# A nanobody against a Microbulbifer DUF4174 domain-containing protein

The starting design is a 113-residue nanobody that rests on a helix and the neighbouring strands and loops of its target, a DUF4174 domain-containing protein from Microbulbifer.

Target sequence, possibly one domain of the protein: MKSLVFTTLCLLLAQAGNAEDEGMENLSPLQWQNRILLVRSPKAAPDAEHQLRAAETAISERHLLWFLITAEGIRTNHAGTVSKQFTPNILERYFADQGTNVVLIGKDGGVKARARSLDLEAIFSLIDSMPMRREEMRRQAE

Starting nanobody: DVQLQASGGGSVQAGGSLRLSCVASQNTSSLLLMGWYRQVPGSQRERVALITADGPIYAGSVEGRFTISRDNAKNSIYLQMNNLKPEDSAVYYCRAIDFGVYWGQGTQVTVSS

Structure prediction before any mutation:
Amino acid sequence: MKSLVFTTLCLLLAQAGNAEDEGMENLSPLQWQNRILLVRSPKAAPDAEHQLRAAETAISERHLLWFLITAEGIRTNHAGTVSKQFTPNILERYFADQGTNVVLIGKDGGVKARARSLDLEAIFSLIDSMPMRREEMRRQAE
Amino acid sequence: DVQLQASGGGSVQAGGSLRLSCVASQNTSSLLLMGWYRQVPGSQRERVALITADGPIYAGSVEGRFTISRDNAKNSIYLQMNNLKPEDSAVYYCRAIDFGVYWGQGTQVTVSS
């Protein structure tokens, strides 16, 4: 009697273990869905995170996902999980140069801007100047 | 600026072991990434082993044979390389990332068959 219950529990645990191995490793799954704002800050960045979260409506209207990369881990408005490969992949692809701490990526996956510090108003103005964003705003007004 | 001093390279026979060390000139507690890359002449540098807030990561070709570790008290990382193969022969570079990107000088690893 105990062995049948034990066997059933082991099968359930095995299925749960498989679900934990998957997570987003790079930005490819987000192409054509979202604009991406990458912010690296080796120190904890509570002011940057607060600023991003306070602008939730303006961010959501622009289909913008943000990733704040810190020495303590990643903060993001992305609902899914990221794999342990994500941080090194992002740092190597987008932050190989000196002096860049902010990267804006368009829906096409292309880098649209690089900056030393986060300026959300400048980021929003740049996004709003893009042809795809102007078309999105025209459709939203309809 | 972070200065990185790599050491521990050398020549060994296949199946042998080496331990690489990299000492950073500054406190490493705020680094986003530290790790080891390698380069064979005529190729780009490739990732070997990295350490981040999410733990260690290895290239598939070295997983199970190489171990990266960190000693924060000594501002150092180490690469224990076991069961070395001729294809592991390369110049090994230590790298660190914070607000800048820093490379150590290379250390040669040569594995003879």
């Amino acid at each position: 009697m105990k062995s049948l219950v034990f066997t059933t529990l082991c099968l359930l645990l095995a299925q749960a273990g498989n679900a934990e191995d998957e997570g987003m490793e790079n930005l490819s799954p987000l192409q054509w869905q979202n604009r991406i704002l990458l912010v690296r800050s080796p120190k904890a960045a509570p002011d940057a995170e607060h600023q991003l979260r306070a602008a939730e409506t303006a961010i959501s209207e622009r289909h913008l996902l943000w990733f704040l990369i810190t020495a303590e881990g990643i903060r993001t408005n992305h609902a899914g999980t990221v794999s342990k490969q994500f941080t090194p992949n992002i740092l190597e692809r987008y932050f190989a140069d000196q002096g860049t701490n902010v990267v804006l990526i368009g829906k096409d996956g292309g880098v649209k801007a690089r900056a030393r510090s986060l300026d959300l108003e400048a980021i929003f103005s740049l996004i709003d100047s893009m042809p795809m964003r102007r078309e999105e705003m025209r459709r939203q007004a309809e | 600026d972070v200065q990185l001093q790599a050491s521990g390279g050398g020549s060994v026979q296949a199946g042998g072991s080496l331990r690489l060390s990299c000492v950073a000139s500054q406190n490493t507690s705020s680094l986003l990434l530290m790790g080891w890359y390698r380069q064979v002449p005529g190729s780009q540098r490739e990732r070997v082993a990295l350490i981040t807030a999410d733990g260690p990561i290895y290239a598939g070709s070295v997983e199970g044979r190489f171990t990266i570790s960190r000693d924060n008290a000594k501002n150092s990382i180490y690469l224990q390389m076991n069961n070395l193969k001729p294809e592991d022969s390369a110049v090994y570079y230590c790298r660190a990332i914070d607000f800048g990107v820093y490379w150590g000088q290379g250390t040669q690893v040569t594995v003879s068959s």

Numbering runs sequentially along each chain, with no antibody scheme. The nanobody's CDR2 and framework meet the target helix around Pro88 and Glu92, CDR1 lies between target Pro42 and Leu91, and the CDR3 backbone hydrogen-bonds to target Arg40. All structures and outcomes here are computed, and none has been tested experimentally. Each round makes one or more swaps in the best design so far, called the reference.

Round 1. Q: Does phenylalanine in place of the binder's Leu32 help or harm predicted binding? A: It harms. In CDR1, the leucine nestles among target Arg40, Pro42, Ile69, Thr70 and Leu91. The variant cannot be placed reliably, perhaps because the ring is too bulky for this site.

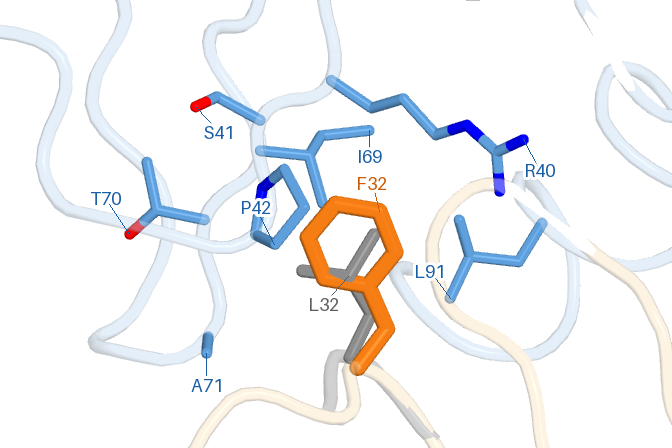
Phenylalanine in place of Leu32 near target Pro42, Ile69 and Leu91, with the old side chain gray, the new one orange and target residues blue. Here and below, any dashes link polar atoms that lie close in one sampled model; the text counts only contacts that most of the models share.

Round 2. Q: Is methionine in place of the binder's Leu32 a predicted downgrade from the reference? A: Yes, and again no dependable pose emerges. Methionine is hydrophobic and close to leucine in size, so the site may need leucine's branched shape too.

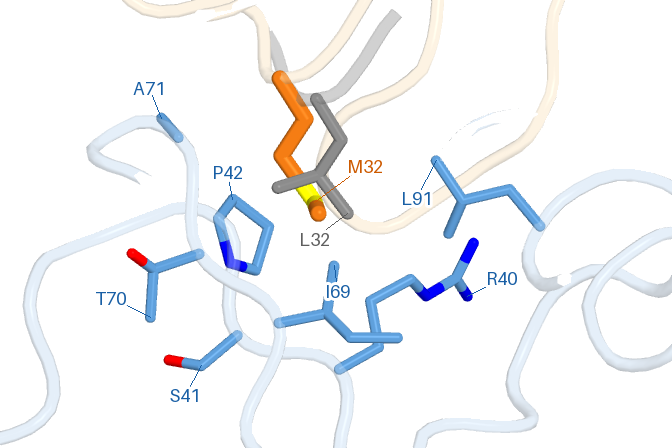
Methionine in place of Leu32, with target Arg40, Pro42, Ile69 and Leu91.

Round 3. Q: Do tryptophan in place of the binder's Thr52 and histidine in place of its Phe99 strengthen, weaken or preserve binding? A: They weaken it, by this estimate. Thr52 in CDR2 touches target Pro88, while Phe99 in CDR3 lies against Pro42 and Asn101 and bonds through its backbone to Arg40. The variant's placement is uncertain, and neither swap can be blamed individually.

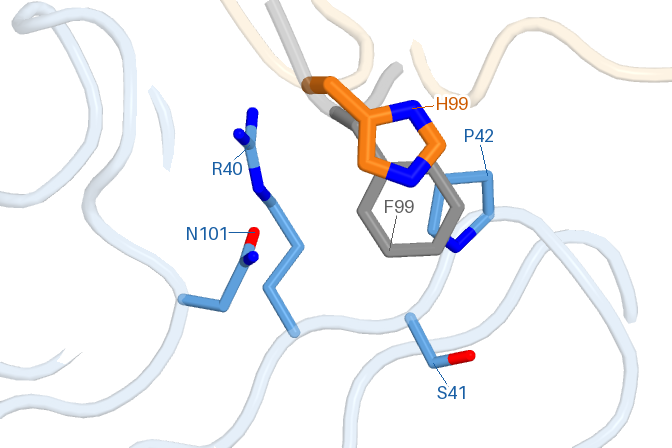
Histidine in place of Phe99, with target Arg40, Pro42 and Asn101.

Round 4. Q: Do valine in place of the binder's Leu32 and phenylalanine in place of its Leu50 help or harm? A: They harm predicted binding greatly. One shortens the CDR1 side chain, and the other enlarges a CDR2 residue resting on target Pro88. With no trustworthy pose, their effects cannot be separated.

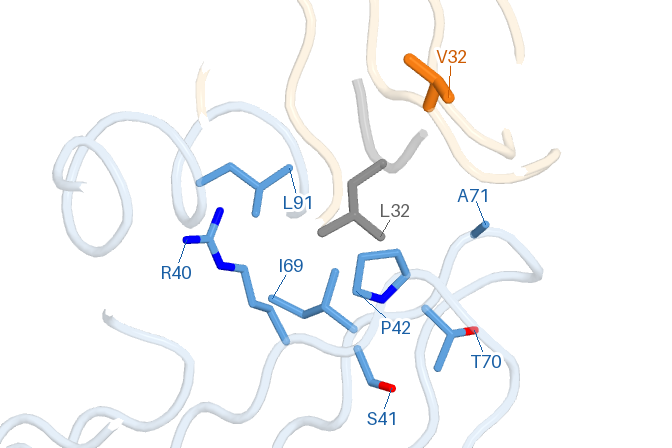
Valine in place of Leu32, laid onto the earlier design's pose, with target Pro42, Ile69 and Leu91.

Round 5. Q: Should glutamate in place of the binder's Asp54 count as a downgrade? A: No, it is a large predicted upgrade and becomes the reference. The CDR2 aspartate only grazes target Lys84 and Thr87. Glutamate lies against target Ile74 and hydrogen-bonds to its backbone and to Thr87, which binder Thr52 now also touches. The extra methylene probably brings the same charge within bonding reach.

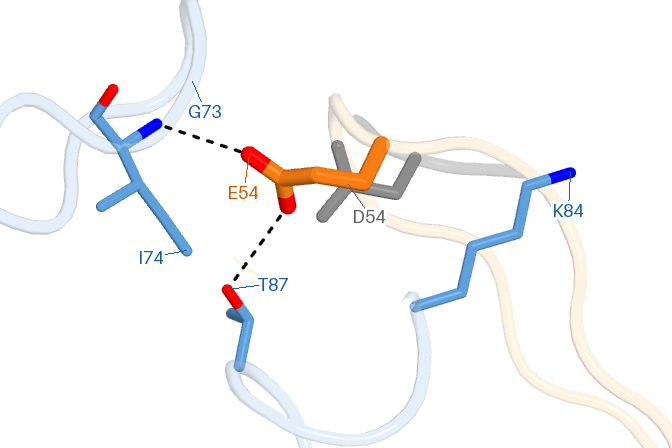
Glutamate in place of Asp54, with target Ile74, Lys84 and Thr87.

Round 6. Q: What is the best estimate for binding with histidine in place of the binder's Leu50? A: It is predicted to weaken sharply. Histidine still meets target Pro88, but binder Ile57 loses its contact there. A flat, polar ring may cover the nonpolar proline less well than leucine does.

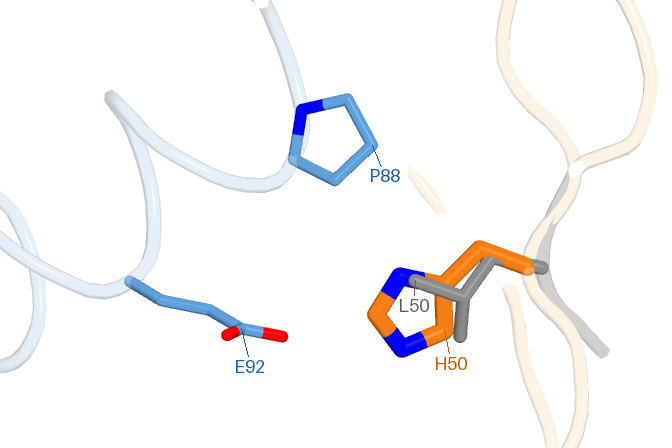
Histidine in place of Leu50, with target Pro88 and Glu92.

Round 7. Q: Does aspartate in place of the binder's Val101 help or harm? A: It helps predicted binding, and the swap joins the reference. The CDR3 valine leans on target Ala96, whereas aspartate merely brushes Gln98. The contacts do not explain the gain, though a polar residue may suit this edge of the interface.

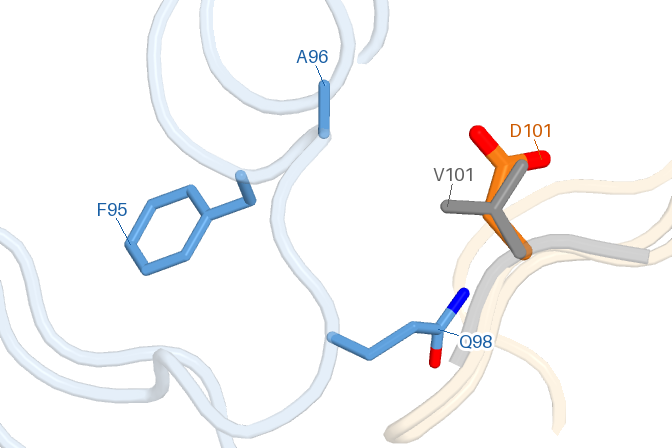
Aspartate in place of Val101, with target Phe95, Ala96 and Gln98.

Round 8. Q: Is threonine in place of the binder's Leu32 a step down from the reference? A: Yes, a large one in the prediction. The leucine, which now also reaches target Ala71, gives way to a shorter, polar side chain, and no reliable pose results. Threonine probably supplies too little nonpolar surface.

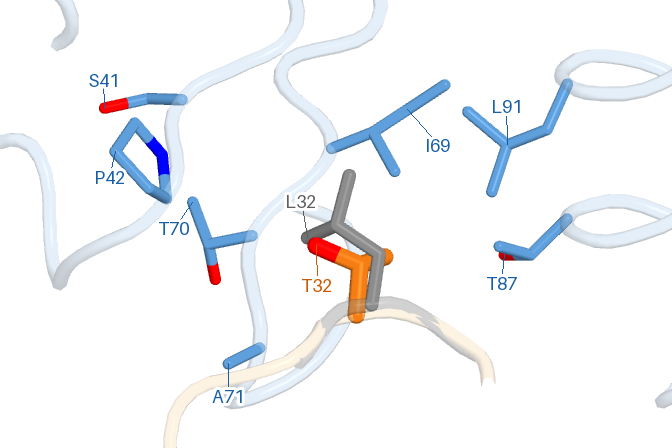
Threonine in place of Leu32, with target Pro42, Ile69, Ala71 and Leu91.

Round 9. Q: Do tyrosine in place of the binder's Arg95 and leucine in place of its Gly100 strengthen, weaken or preserve binding? A: They weaken it greatly, by this estimate. In CDR3, the arginine's salt bridge to target Glu92 disappears, and tyrosine finds no lasting partner. Leucine settles against target Gln98, which glycine only skims. Binder Tyr37 and Arg47 lose their hydrogen bonds to Glu92 and Asn89, respectively, and Leu32 leaves Ala71. Disruption of this polar network is a plausible cause, but either swap could contribute.

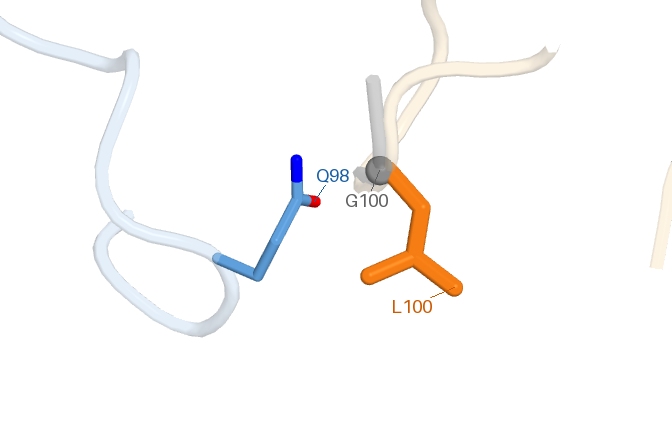
Leucine in place of Gly100, with target Gln98.

Round 10. Q: Does valine in place of the binder's Leu32, on its own, help or harm? A: It harms predicted binding severely. Valine keeps target Pro42 and Leu91 but loses Arg40, Ile69, Thr70 and Ala71. It is branched and hydrophobic, yet apparently too short to fill the site.

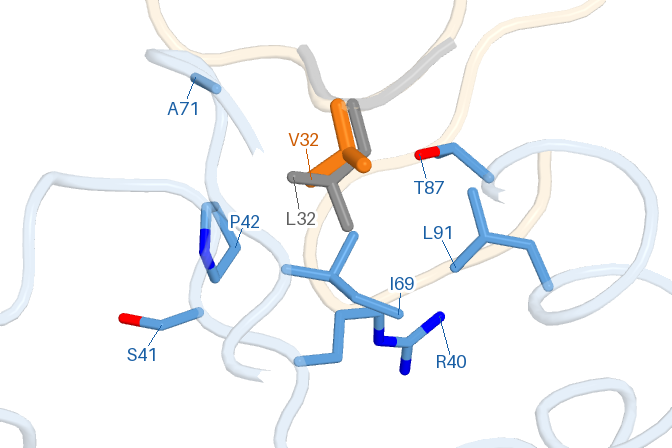
Valine in place of Leu32, with target Arg40, Pro42, Ile69, Ala71 and Leu91.

Round 11. Q: Do serine in place of the binder's Asp98 and tyrosine in place of its Phe99 amount to a downgrade? A: No, they are a predicted upgrade, and both enter the reference. As before, both positions bond through the backbone to target Arg40 and touch Pro42, and the ring meets Asn101. Backbone bonds can survive side-chain changes, but the unchanged contacts neither explain the gain nor credit either swap.

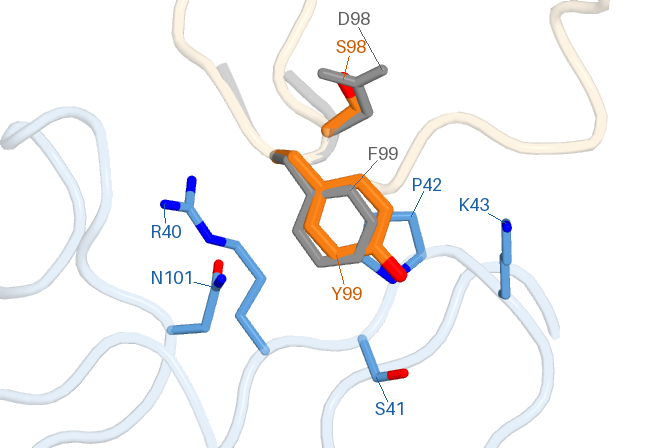
Serine in place of Asp98 and tyrosine in place of Phe99, with target Arg40, Pro42 and Asn101.

Round 12. Q: How is binding expected to change with valine in place of the binder's Leu32 and tryptophan in place of its Asp101? A: It weakens markedly, by this estimate. Aspartate hardly reaches target Ala96, whereas tryptophan covers Phe95 and Ala96, bonds to the Phe95 backbone and uses its own backbone to bond to Gln98. Valine, however, gives up Arg40, Ile69 and Ala71. Since valine alone is costly in round 10, tryptophan's own effect remains unknown.

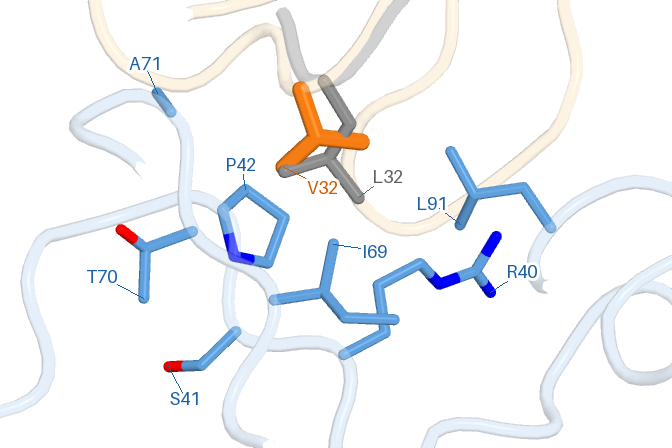
Valine in place of Leu32, with target Arg40, Pro42, Ile69 and Leu91.

Round 13. Q: Does phenylalanine in place of the binder's Leu31 help or harm predicted binding? A: Neither, really, so the reference stands. Both side chains make only glancing contact with target Ala71, suggesting that this CDR1 position lies outside the close-fitting part of the interface.

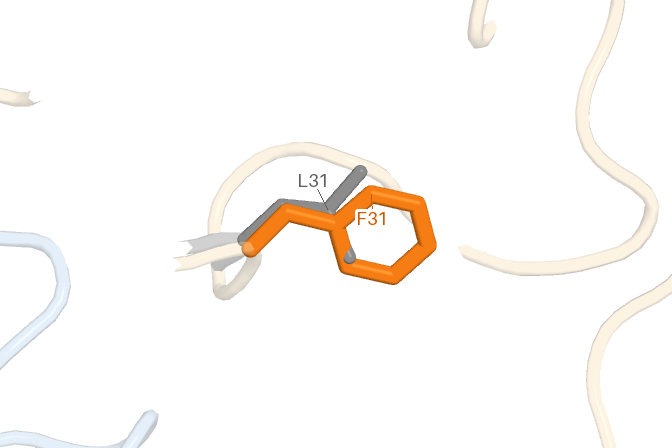
Phenylalanine in place of Leu31, with no target residue near enough to be drawn.

Round 14. Q: Is phenylalanine in place of the binder's Leu33 a downgrade? A: Yes, a large predicted one. The ring keeps this CDR1 position's contacts with target Pro88 and Leu91, but binder Thr52 parts from Thr87. The added bulk may disturb how the neighbouring CDR2 sits on the helix.

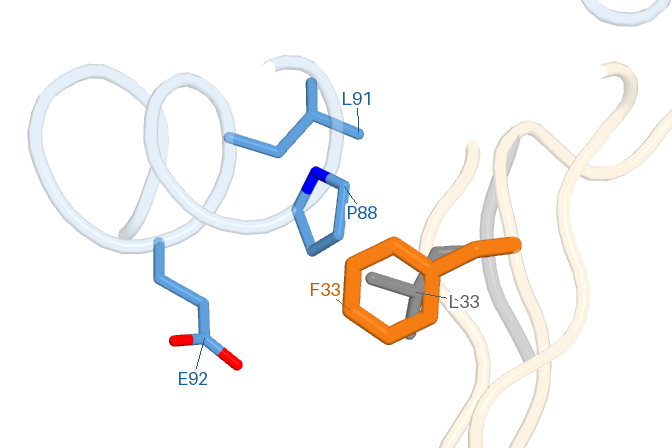
Phenylalanine in place of Leu33, with target Pro88, Leu91 and Glu92.

Round 15. Q: Do valine in place of the binder's Leu32 and phenylalanine in place of its Ile97 strengthen, weaken or preserve binding? A: They weaken it greatly, by this estimate. Valine again loses target Arg40, Ile69 and Ala71. In CDR3, phenylalanine keeps the contact with target Leu91 and adds Phe95, while binder Asp101 gains Ala96 and a backbone bond to Gln98. Binder Glu54, though, loses its hold on Ile74 and Thr87. Valine could account for the decline, leaving phenylalanine's share unresolved.

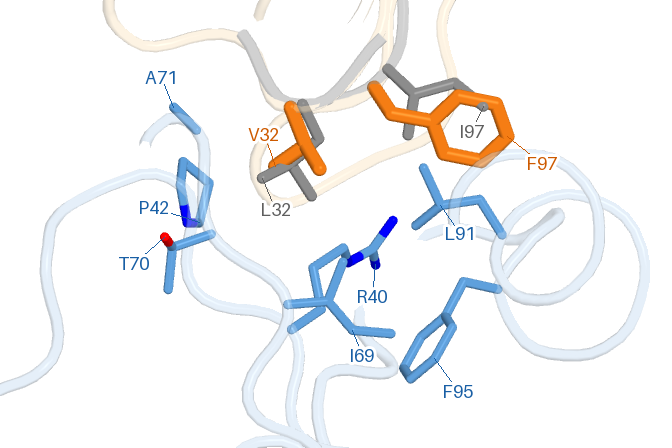
Valine in place of Leu32 and phenylalanine in place of Ile97, with target Pro42, Ile69, Leu91 and Phe95.

The best design overall comes from round 11 and carries Glu54, Ser98, Tyr99 and Asp101. Its interface is modelled with confidence, and its predicted binding is far better than the starting design's.

Final nanobody: DVQLQASGGGSVQAGGSLRLSCVASQNTSSLLLMGWYRQVPGSQRERVALITAEGPIYAGSVEGRFTISRDNAKNSIYLQMNNLKPEDSAVYYCRAISYGDYWGQGTQVTVSS

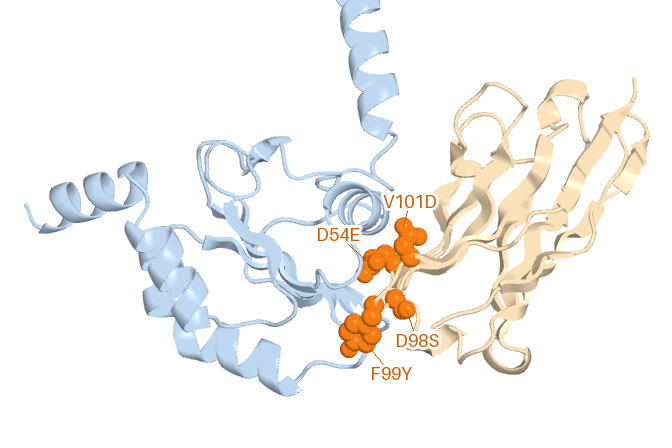
The final complex, with the target pale blue, the binder pale orange and the side chains that differ from the start as orange spheres.

For this target, the predictions favor leucine at binder position 32, among target Pro42, Ile69 and Leu91, and leucines at 33 and 50 over Pro88. They favor glutamate at 54, long enough to bond to target Ile74 and Thr87. The best model also keeps binder Tyr37, Arg47 and Arg95 around target Glu92, Ile97 against Leu91, and the CDR3 backbone bonded to Arg40. Serine at 98 and tyrosine at 99 are favored as a pair, as is aspartate over valine at 101, while position 31 tolerates phenylalanine.

The predictions argue against bulkier, shorter, unbranched or polar replacements for Leu32, phenylalanine at 33, histidine at 50, and tyrosine at 95 combined with leucine at 100. New contacts at the CDR3 edge are not predicted to make up for a poorer fit at position 32.